The target was adenylate kinase from Brucella anthropi.

Target sequence: MRLILLGPPGAGKGTQAGLLTKKHGIPQLSTGDMLRAAVAQQSEIGKRAKAVMDAGQLVSDEIVNQIVSERIDAPDCANGFILDGYPRTVPQAQALGTMLAGKGLKLDAVIELKVDENALVKRMESRVAETIAKGGQVRSDDNPEAFRKRLVEYREKTSPLSSYYAGTGELRVINGMAPVEEVTAEIERILVPA

Starting antibody Fv, numbered sequentially along each chain: VH: EVQLQQSGAELVRAGSSVKMSCKASGYTFTNYVMNWVKQRPGQGLEWIGYIFPKVDLIKYNEKFKGKTTLTVDKSSSTAYMQLRSLTSEDSAVYFCAREGGRGVAGSLAYWGQGTTLTVSS VL: DISMTQGTSSLSARLGDRVTISCRASQDVYNILNWYQQKPDGTVSLLIYYTKKLASGVPSRFSGSGSGTDYSLTISTLEQEDIATYFCQQFIYVPPTFGGGTKLEIK

This is the structural model for those sequences.
């Protein structure tokens, strides 16, 4: 079972990833965690990544793709995995497709949790109003305006990726606003045997 | 071989209810999503809803909430659709259709033969 | 709801002709689009899923294409058994919605 989860802040992506990893015995793979692990293990690719970061440079797609390639070969990925935060670009998605094909593997689905952005902002506004009414303070990064900006940025960065996976036939869109149990059931619907 | 056998044609009076069946064979009934589709002449096809017996999930098209109840009998591998408060607008052919599995989920891969409902005043 | 428009409700063609049936969605459906065939006896079957993937047992003379809002079904060489009504359907958004259908006849 090999999945990509896509979803903006507030979509419940982390909740669904946790339920799927527990139910299916597969790891959730984040780019940051994979990078940190490669660096800590002092693998050849981890040493290259550390050198680039120590020089104040961004880690290239070549390095990230190699870290992902090595990570999915680990024994705990034998039954599959959930990718989170990778791919983030169409070139990375293409590299992943080539990488998996070279290993005799394929994605089972790319699942996008669709949200009502206005409804999510309204939920944040209600929580902010409740916090103020109780005498609390609103953090600058948790306010509705900052949250709306992050939603717009997420949509703009992810739209080409969603279009790419729609073109490959791997994209599945689920209502991320539904109750947790319904979202989980919709994901299981996508994963029924062929 | 997957087969969906629907119940026979119905002639019913306006204001009454009807319950039609879709008996499934050739697969593990509870593992797949069963959909219902309405077809009126000149109106095309309308999705009514689905039932996923494995997780007891039911979804309705908002247009059919309150009109329609979807149920299953897992022991007989049979899906049911009940229509209530019938009017002439409910006169149509009704199909059950099973979704395909992984890779084709959401696509209606297997269709029943249809049940014709005629509502008389 | 996403409206699906098939611009031609009826189409006549000769045996052996190349036939194209169009379908337009009211917004991007991300290639998550099916084609169904309904024979004159009322039998419905899946022809194409995800814009271009042939369902099991479908002859290779059928093909699908499109992206964004514009999609089409093509029959490369029309045969007698292809007399039917053809429906497109998007299934990325709930409710899944169908086009009005295109009835194909042999002239």

All structures and binding effects described here were computed, and experiments would be needed to confirm them.

The first variant, H:N31K, ranked higher than the start and became the working design (H: and L: mark the binder's heavy and light chains; target residues have no prefix). The starting antibody could not be placed reliably on the target, whereas this one could. H:Lys31 only grazed Val192, however, which did little to explain the gain.

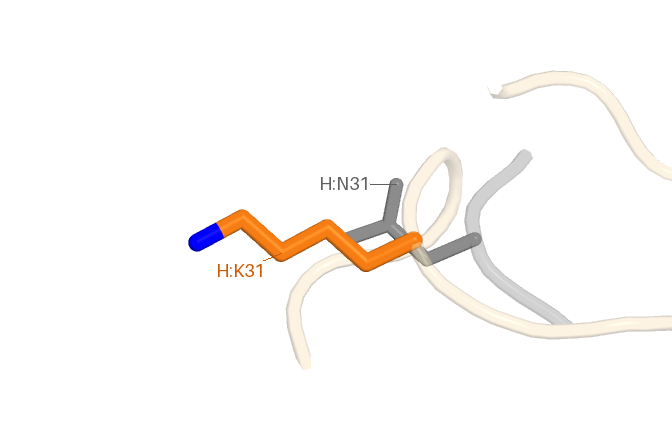
H:N31K, with the old side chain gray and the new one orange; target residues, blue in close-ups, are too distant to appear here. The close-ups each come from a single predicted structure, whose polar contacts are dashed; the text goes by what most predictions agree on, which may be fewer bonds.

Together, H:L57F and H:S107G were predicted to improve binding, and both were kept. In CDR-H2, H:Leu57 had touched only Ala185, while phenylalanine also lay against Glu181 and Glu182 on the same helix. Neither serine nor glycine at H:107 made lasting contact, but nearby H:Arg102 rearranged, trading its Asp108 salt bridge for a hydrogen bond to that residue's backbone. The ring's broader coverage plausibly helped, though this variant could not separate the swaps.

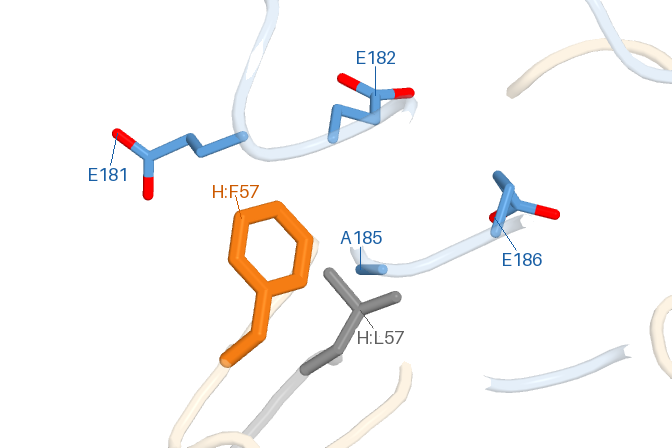
H:L57F beside target Glu181, Glu182, Ala185 and Glu186.

L:Y30L left predicted affinity about the same and was not kept. In CDR-L1, tyrosine had rested against Lys114 and Val173, both on target strands. Leucine retained only Val173, suggesting that a smaller hydrophobic side chain sufficed.

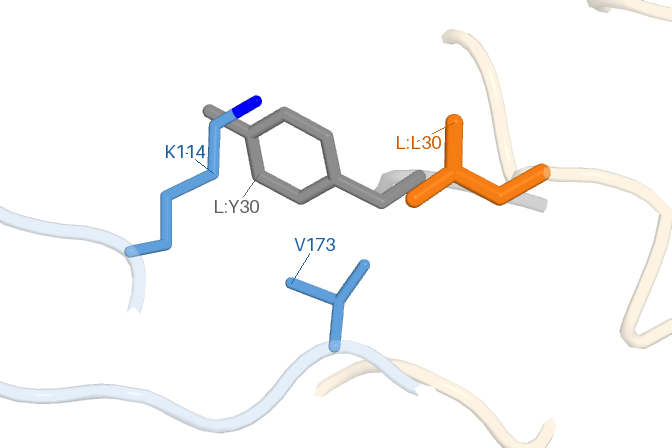
L:Y30L with target Lys114 and Val173.

The L:I32R variant scored below the working design and was dropped. Isoleucine had only brushed Val173. Arginine hydrogen-bonded to the Leu171 backbone, but L:Tyr30 came away from Lys114 and Val173. Accommodating the long, charged side chain may have disturbed the fit of CDR-L1.

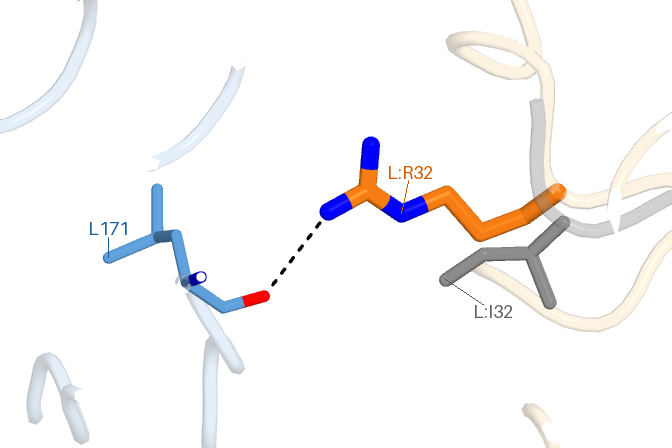
L:I32R near target Leu171, with the old binder superimposed on the new pose.

Predicted affinity was much lower with H:Y32I, which was discarded. In CDR-H1, tyrosine had contacted Val192 and hydrogen-bonded to the Pro193 backbone. Isoleucine kept the contact but could not form the bond. H:Phe52 also lost Val192, and light-chain contacts shifted, so the cost may have come partly from a β-branched residue unsettling its surroundings.

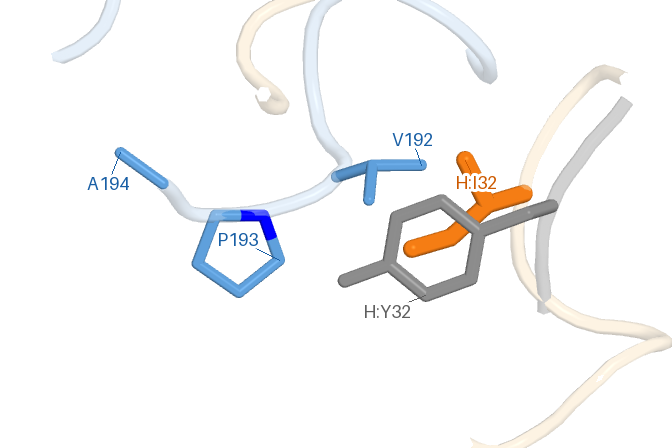
H:Y32I alongside target Val192, Pro193 and Ala194.

L:I92T ranked far higher and was carried forward. In CDR-L3, isoleucine had touched Val173 and Ile174; threonine kept only Val173. Elsewhere, H:Tyr50 gained packing against Glu186, L:Tyr30 against Leu171 and L:Asn31 against Ala166. H:Arg102 moved clear of the like-charged Arg172, although its hydrogen bond to the Asp108 backbone disappeared, as did that from H:Tyr32 to Pro193. The smaller, more polar residue may have let the whole antibody settle more favorably.

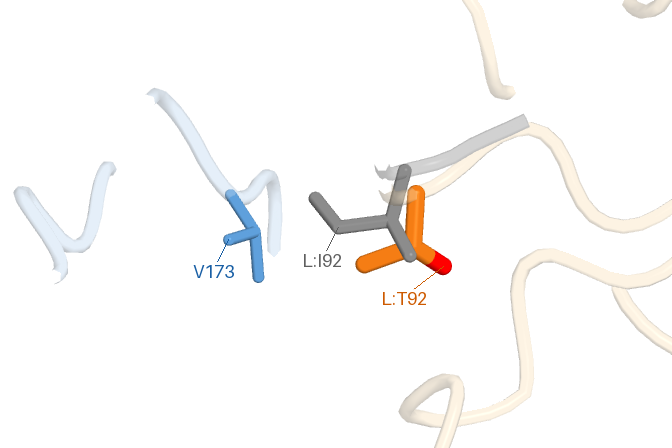
L:I92T at target Val173, with the old binder superimposed on the new pose.

H:E99R was predicted to impair binding severely and was rejected. In CDR-H3, H:Glu99 had lain against Arg189 and formed a salt bridge with it. With arginine, no reliable binding geometry emerged, probably because the swap turned attraction into repulsion between positive charges.

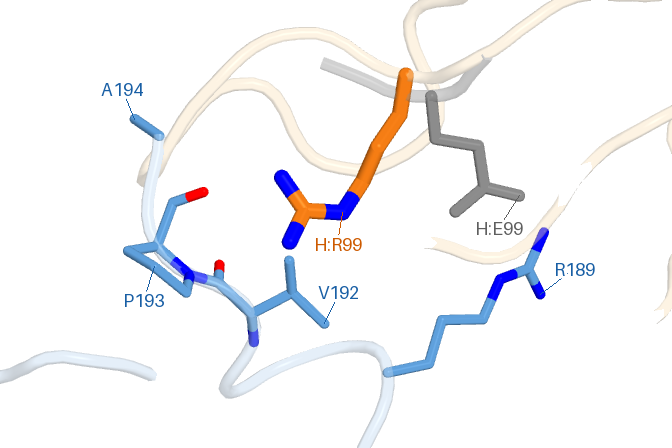
H:E99R overlaid on the earlier design's pose, with target Arg189, Val192, Pro193 and Ala194.

A variant combining H:Y50F and H:F52G scored far below the working design and was set aside. H:Tyr50 had hydrogen-bonded to Glu186 and contacted both it and Arg189, while H:Phe52 had covered Glu188, Arg189 and Val192. Without the former's hydroxyl and the latter's ring, the antibody's placement became uncertain. Either loss, or glycine's added flexibility, could have been responsible.

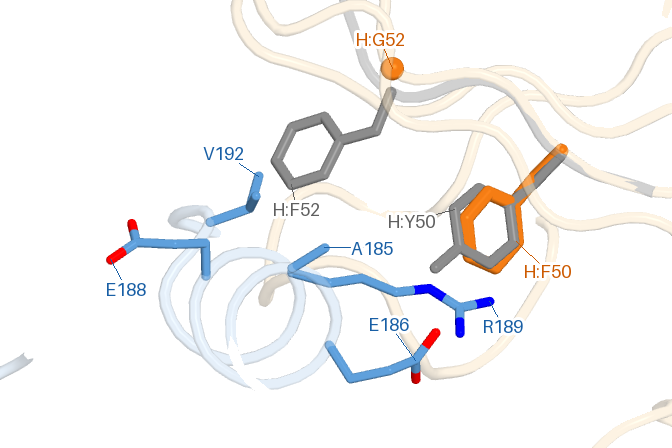
H:Y50F and H:F52G overlaid on the earlier design's pose, with target Ala185, Glu186, Glu188, Arg189 and Val192.

Pairing H:K31Y with H:K59Q made little difference to the ranking, and neither was adopted. H:Tyr31 skimmed Val192 just as lysine had. H:Gln59 stayed against Glu182, replacing lysine's salt bridge with a hydrogen bond, which suggested that a neutral donor could serve this carboxylate.

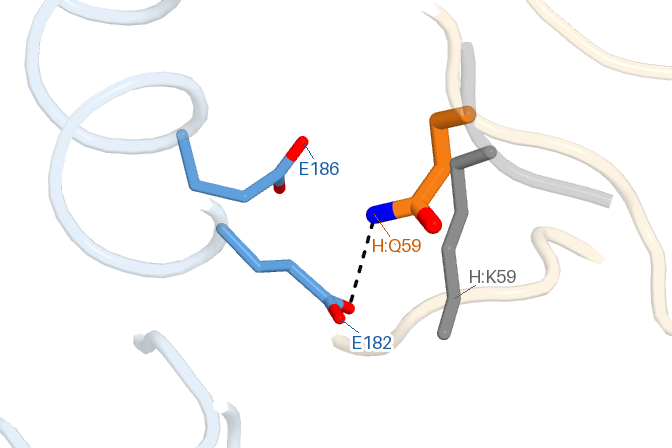
H:K59Q with target Glu182 and Glu186.

With H:Y50R, predicted affinity was essentially unchanged, so tyrosine stayed. Arginine turned the hydrogen bond to Glu186 into a salt bridge and still lay against Arg189, but thereby brought like charges together. H:Phe57 also lost Glu181. The added attraction and these costs may have roughly cancelled.

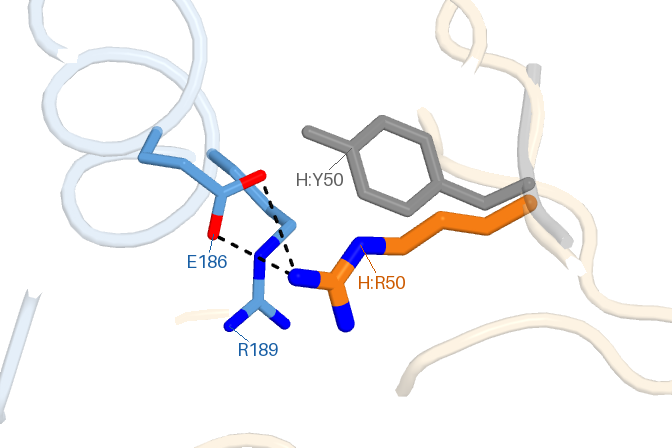
H:Y50R beside target Glu186 and Arg189.

H:Y32S scored about level with the working design and was not retained. Serine gave up tyrosine's contact with Val192, apparently at little cost. The contrast with isoleucine may have arisen because serine left neighboring contacts intact, or because the Pro193 hydrogen bond was already absent from this working design.

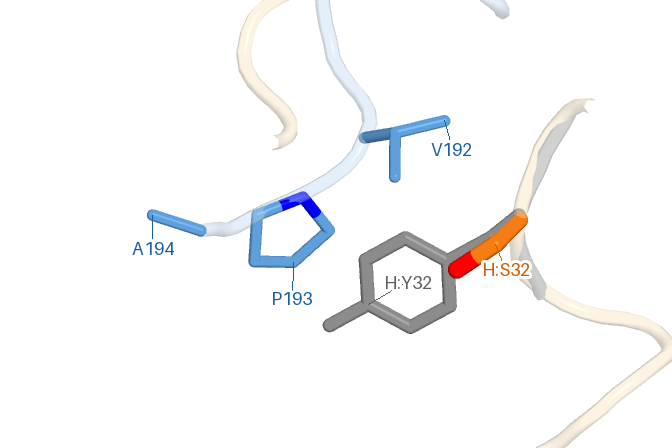
H:Y32S near target Val192, Pro193 and Ala194.

The swap H:F52A ranked far lower and was discarded. Alanine kept none of the ring's contacts with Glu188, Arg189 and Val192. H:Lys54 also lost its salt bridge to Glu188, and H:Phe57 its contact with Glu181. Phenylalanine thus appeared to anchor CDR-H2, presumably by covering valine and the aliphatic stretches of the charged side chains. Its removal might also have accounted for the earlier result with H:Y50F and H:F52G.

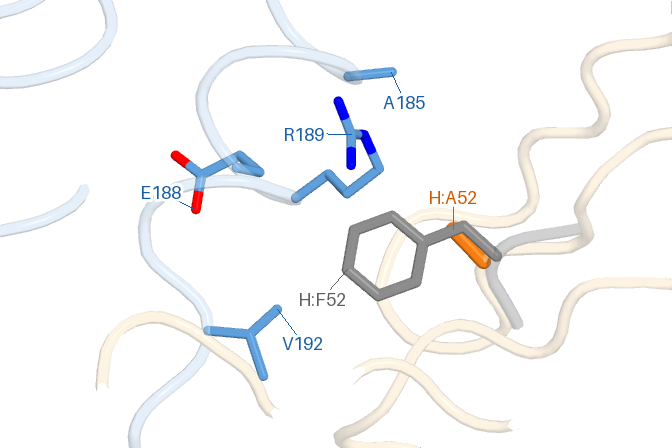
H:F52A with target Ala185, Glu188, Arg189 and Val192.

H:G103R was predicted neither to improve nor to impair binding appreciably, and glycine remained. Its backbone had hydrogen-bonded to that of Arg189. Arginine instead touched Ala194 and approached the like-charged Lys106, while H:Arg102 gained packing against Asp108. The new contacts may have offset the lost bond and the repulsion.

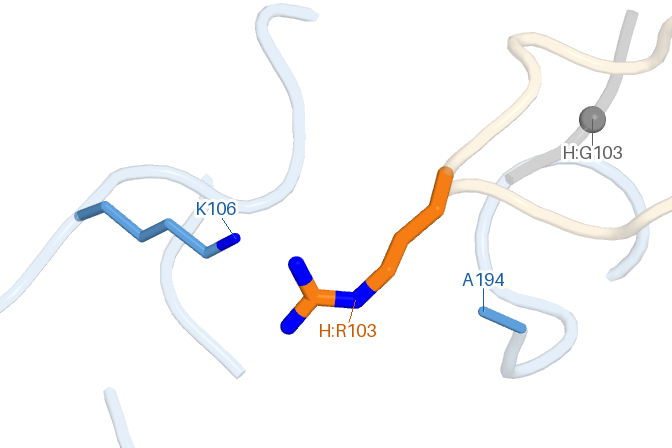
H:G103R near target Lys106 and Ala194, with the old binder superimposed on the new pose.

The H:K59H variant ranked alongside the working design and did not replace it. Histidine preserved contact with Glu182 and exchanged the salt bridge for a hydrogen bond, as glutamine had. Again, a polar partner seemed sufficient, although in both variants added packing by H:Arg102 on Asp108 and L:Tyr93 on Val173 could have compensated.

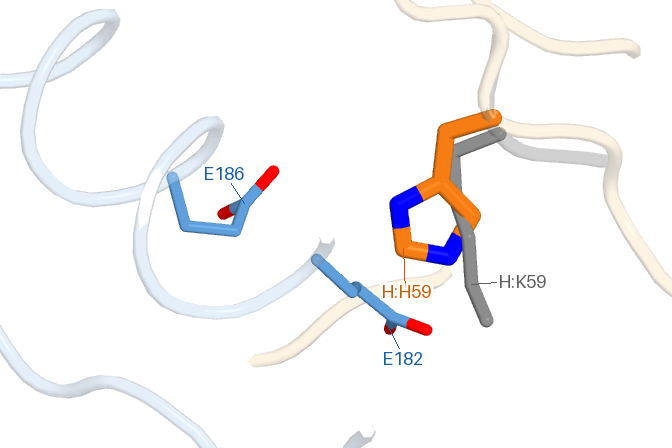
H:K59H beside target Glu182 and Glu186.

Predicted affinity held roughly steady with H:V33A, which was not taken forward. Alanine lost valine's contact with Arg189, but neighboring H:Tyr32 settled against Pro193 and regained the hydrogen bond to its backbone. The valine contact was probably either minor or balanced by this adjustment.

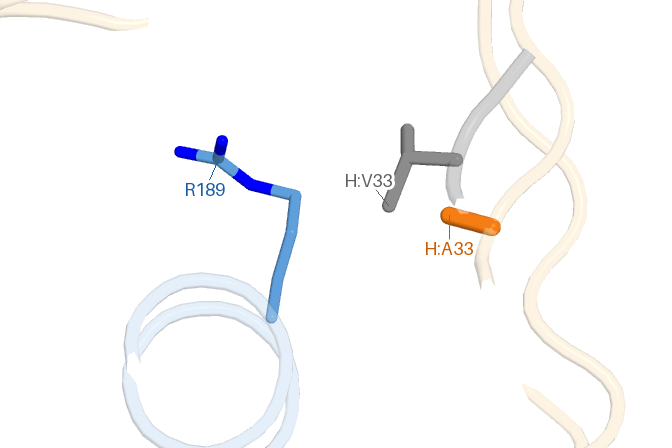
H:V33A with target Arg189.

L:Y50L scored about the same as the working design and was left out. In CDR-L2, tyrosine had rested on Gly169 and hydrogen-bonded to the Leu171 backbone. Leucine kept only the Gly169 contact, while L:Tyr30 gained one with Ala166. The hydrogen bond therefore seemed dispensable.

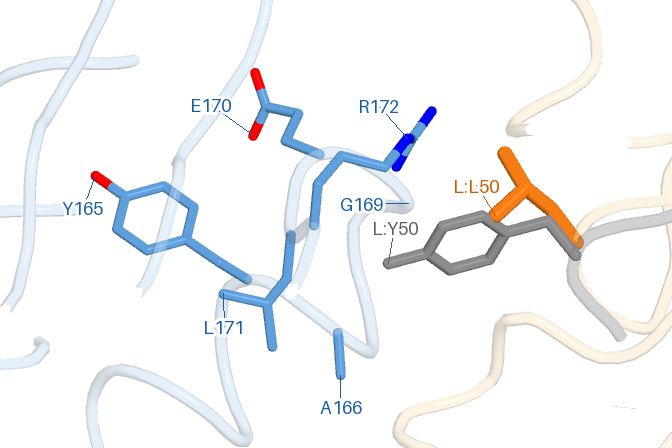
L:Y50L among target Tyr165, Ala166, Gly169, Glu170, Leu171 and Arg172.

H:F57V gave lower predicted affinity, so phenylalanine was retained. Like the original leucine, valine reached Ala185 but not Glu181 or Glu182. Packing was also lost between H:Tyr50 and Glu186, H:Val55 and Ala185, and H:Lys59 and Glu182. This supported the inference that a broad ring here helped seat CDR-H2 along the helix.

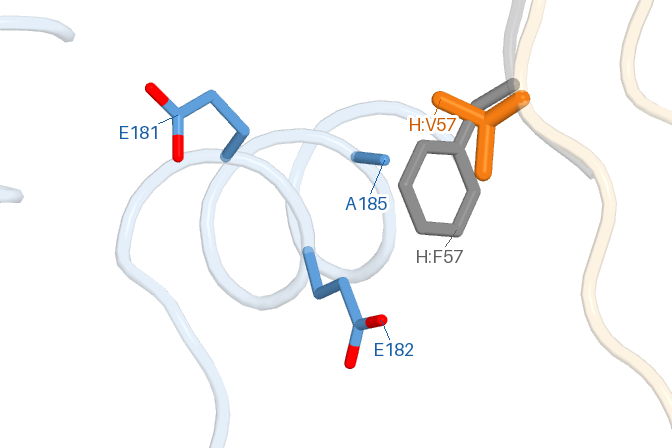
H:F57V alongside target Glu181, Glu182 and Ala185.

The best design carried H:N31K, H:L57F, H:S107G and L:I92T. It ranked far higher than the start, and its interface was predicted with confidence.

Final sequence: VH: EVQLQQSGAELVRAGSSVKMSCKASGYTFTKYVMNWVKQRPGQGLEWIGYIFPKVDFIKYNEKFKGKTTLTVDKSSSTAYMQLRSLTSEDSAVYFCAREGGRGVAGGLAYWGQGTTLTVSS VL: DISMTQGTSSLSARLGDRVTISCRASQDVYNILNWYQQKPDGTVSLLIYYTKKLASGVPSRFSGSGSGTDYSLTISTLEQEDIATYFCQQFTYVPPTFGGGTKLEIK

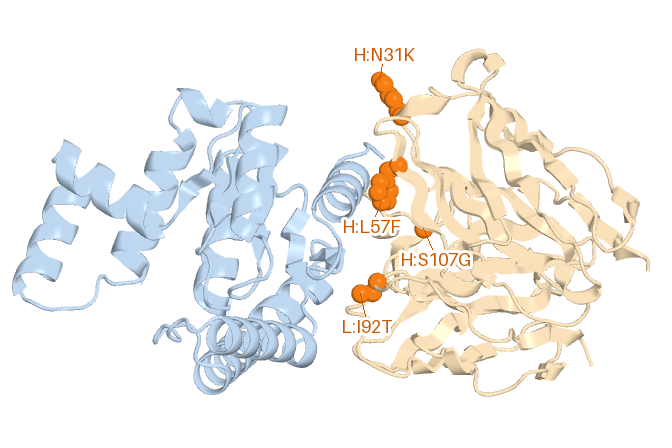
The final complex, with the target pale blue, the binder pale orange and side chains that differ from the start as orange spheres.

Overall, the predictions favored a binder that met the target helix around Glu181 to Arg189 with aromatic packing and complementary charge. The clearest preferences were for phenylalanine at H:52 over Glu188, Arg189 and Val192, phenylalanine at H:57 over Glu181, Glu182 and Ala185, and an acidic H:99 facing Arg189. The helix's glutamates accepted varied polar partners: lysine, glutamine or histidine at H:59, and tyrosine or arginine at H:50. The modelled salt bridges from H:Lys54 to Glu188 and H:Arg102 to Asp108 were not probed directly.

On the light chain, the predictions preferred threonine to isoleucine at L:92 beside Val173, and accepted tyrosine or leucine at L:30 and L:50. At the heavy chain's edge, lysine at H:31 ranked higher than asparagine for no clear structural reason. They argued against a positive charge at H:99, smaller side chains at H:52 or H:57, isoleucine at H:32 and arginine at L:32.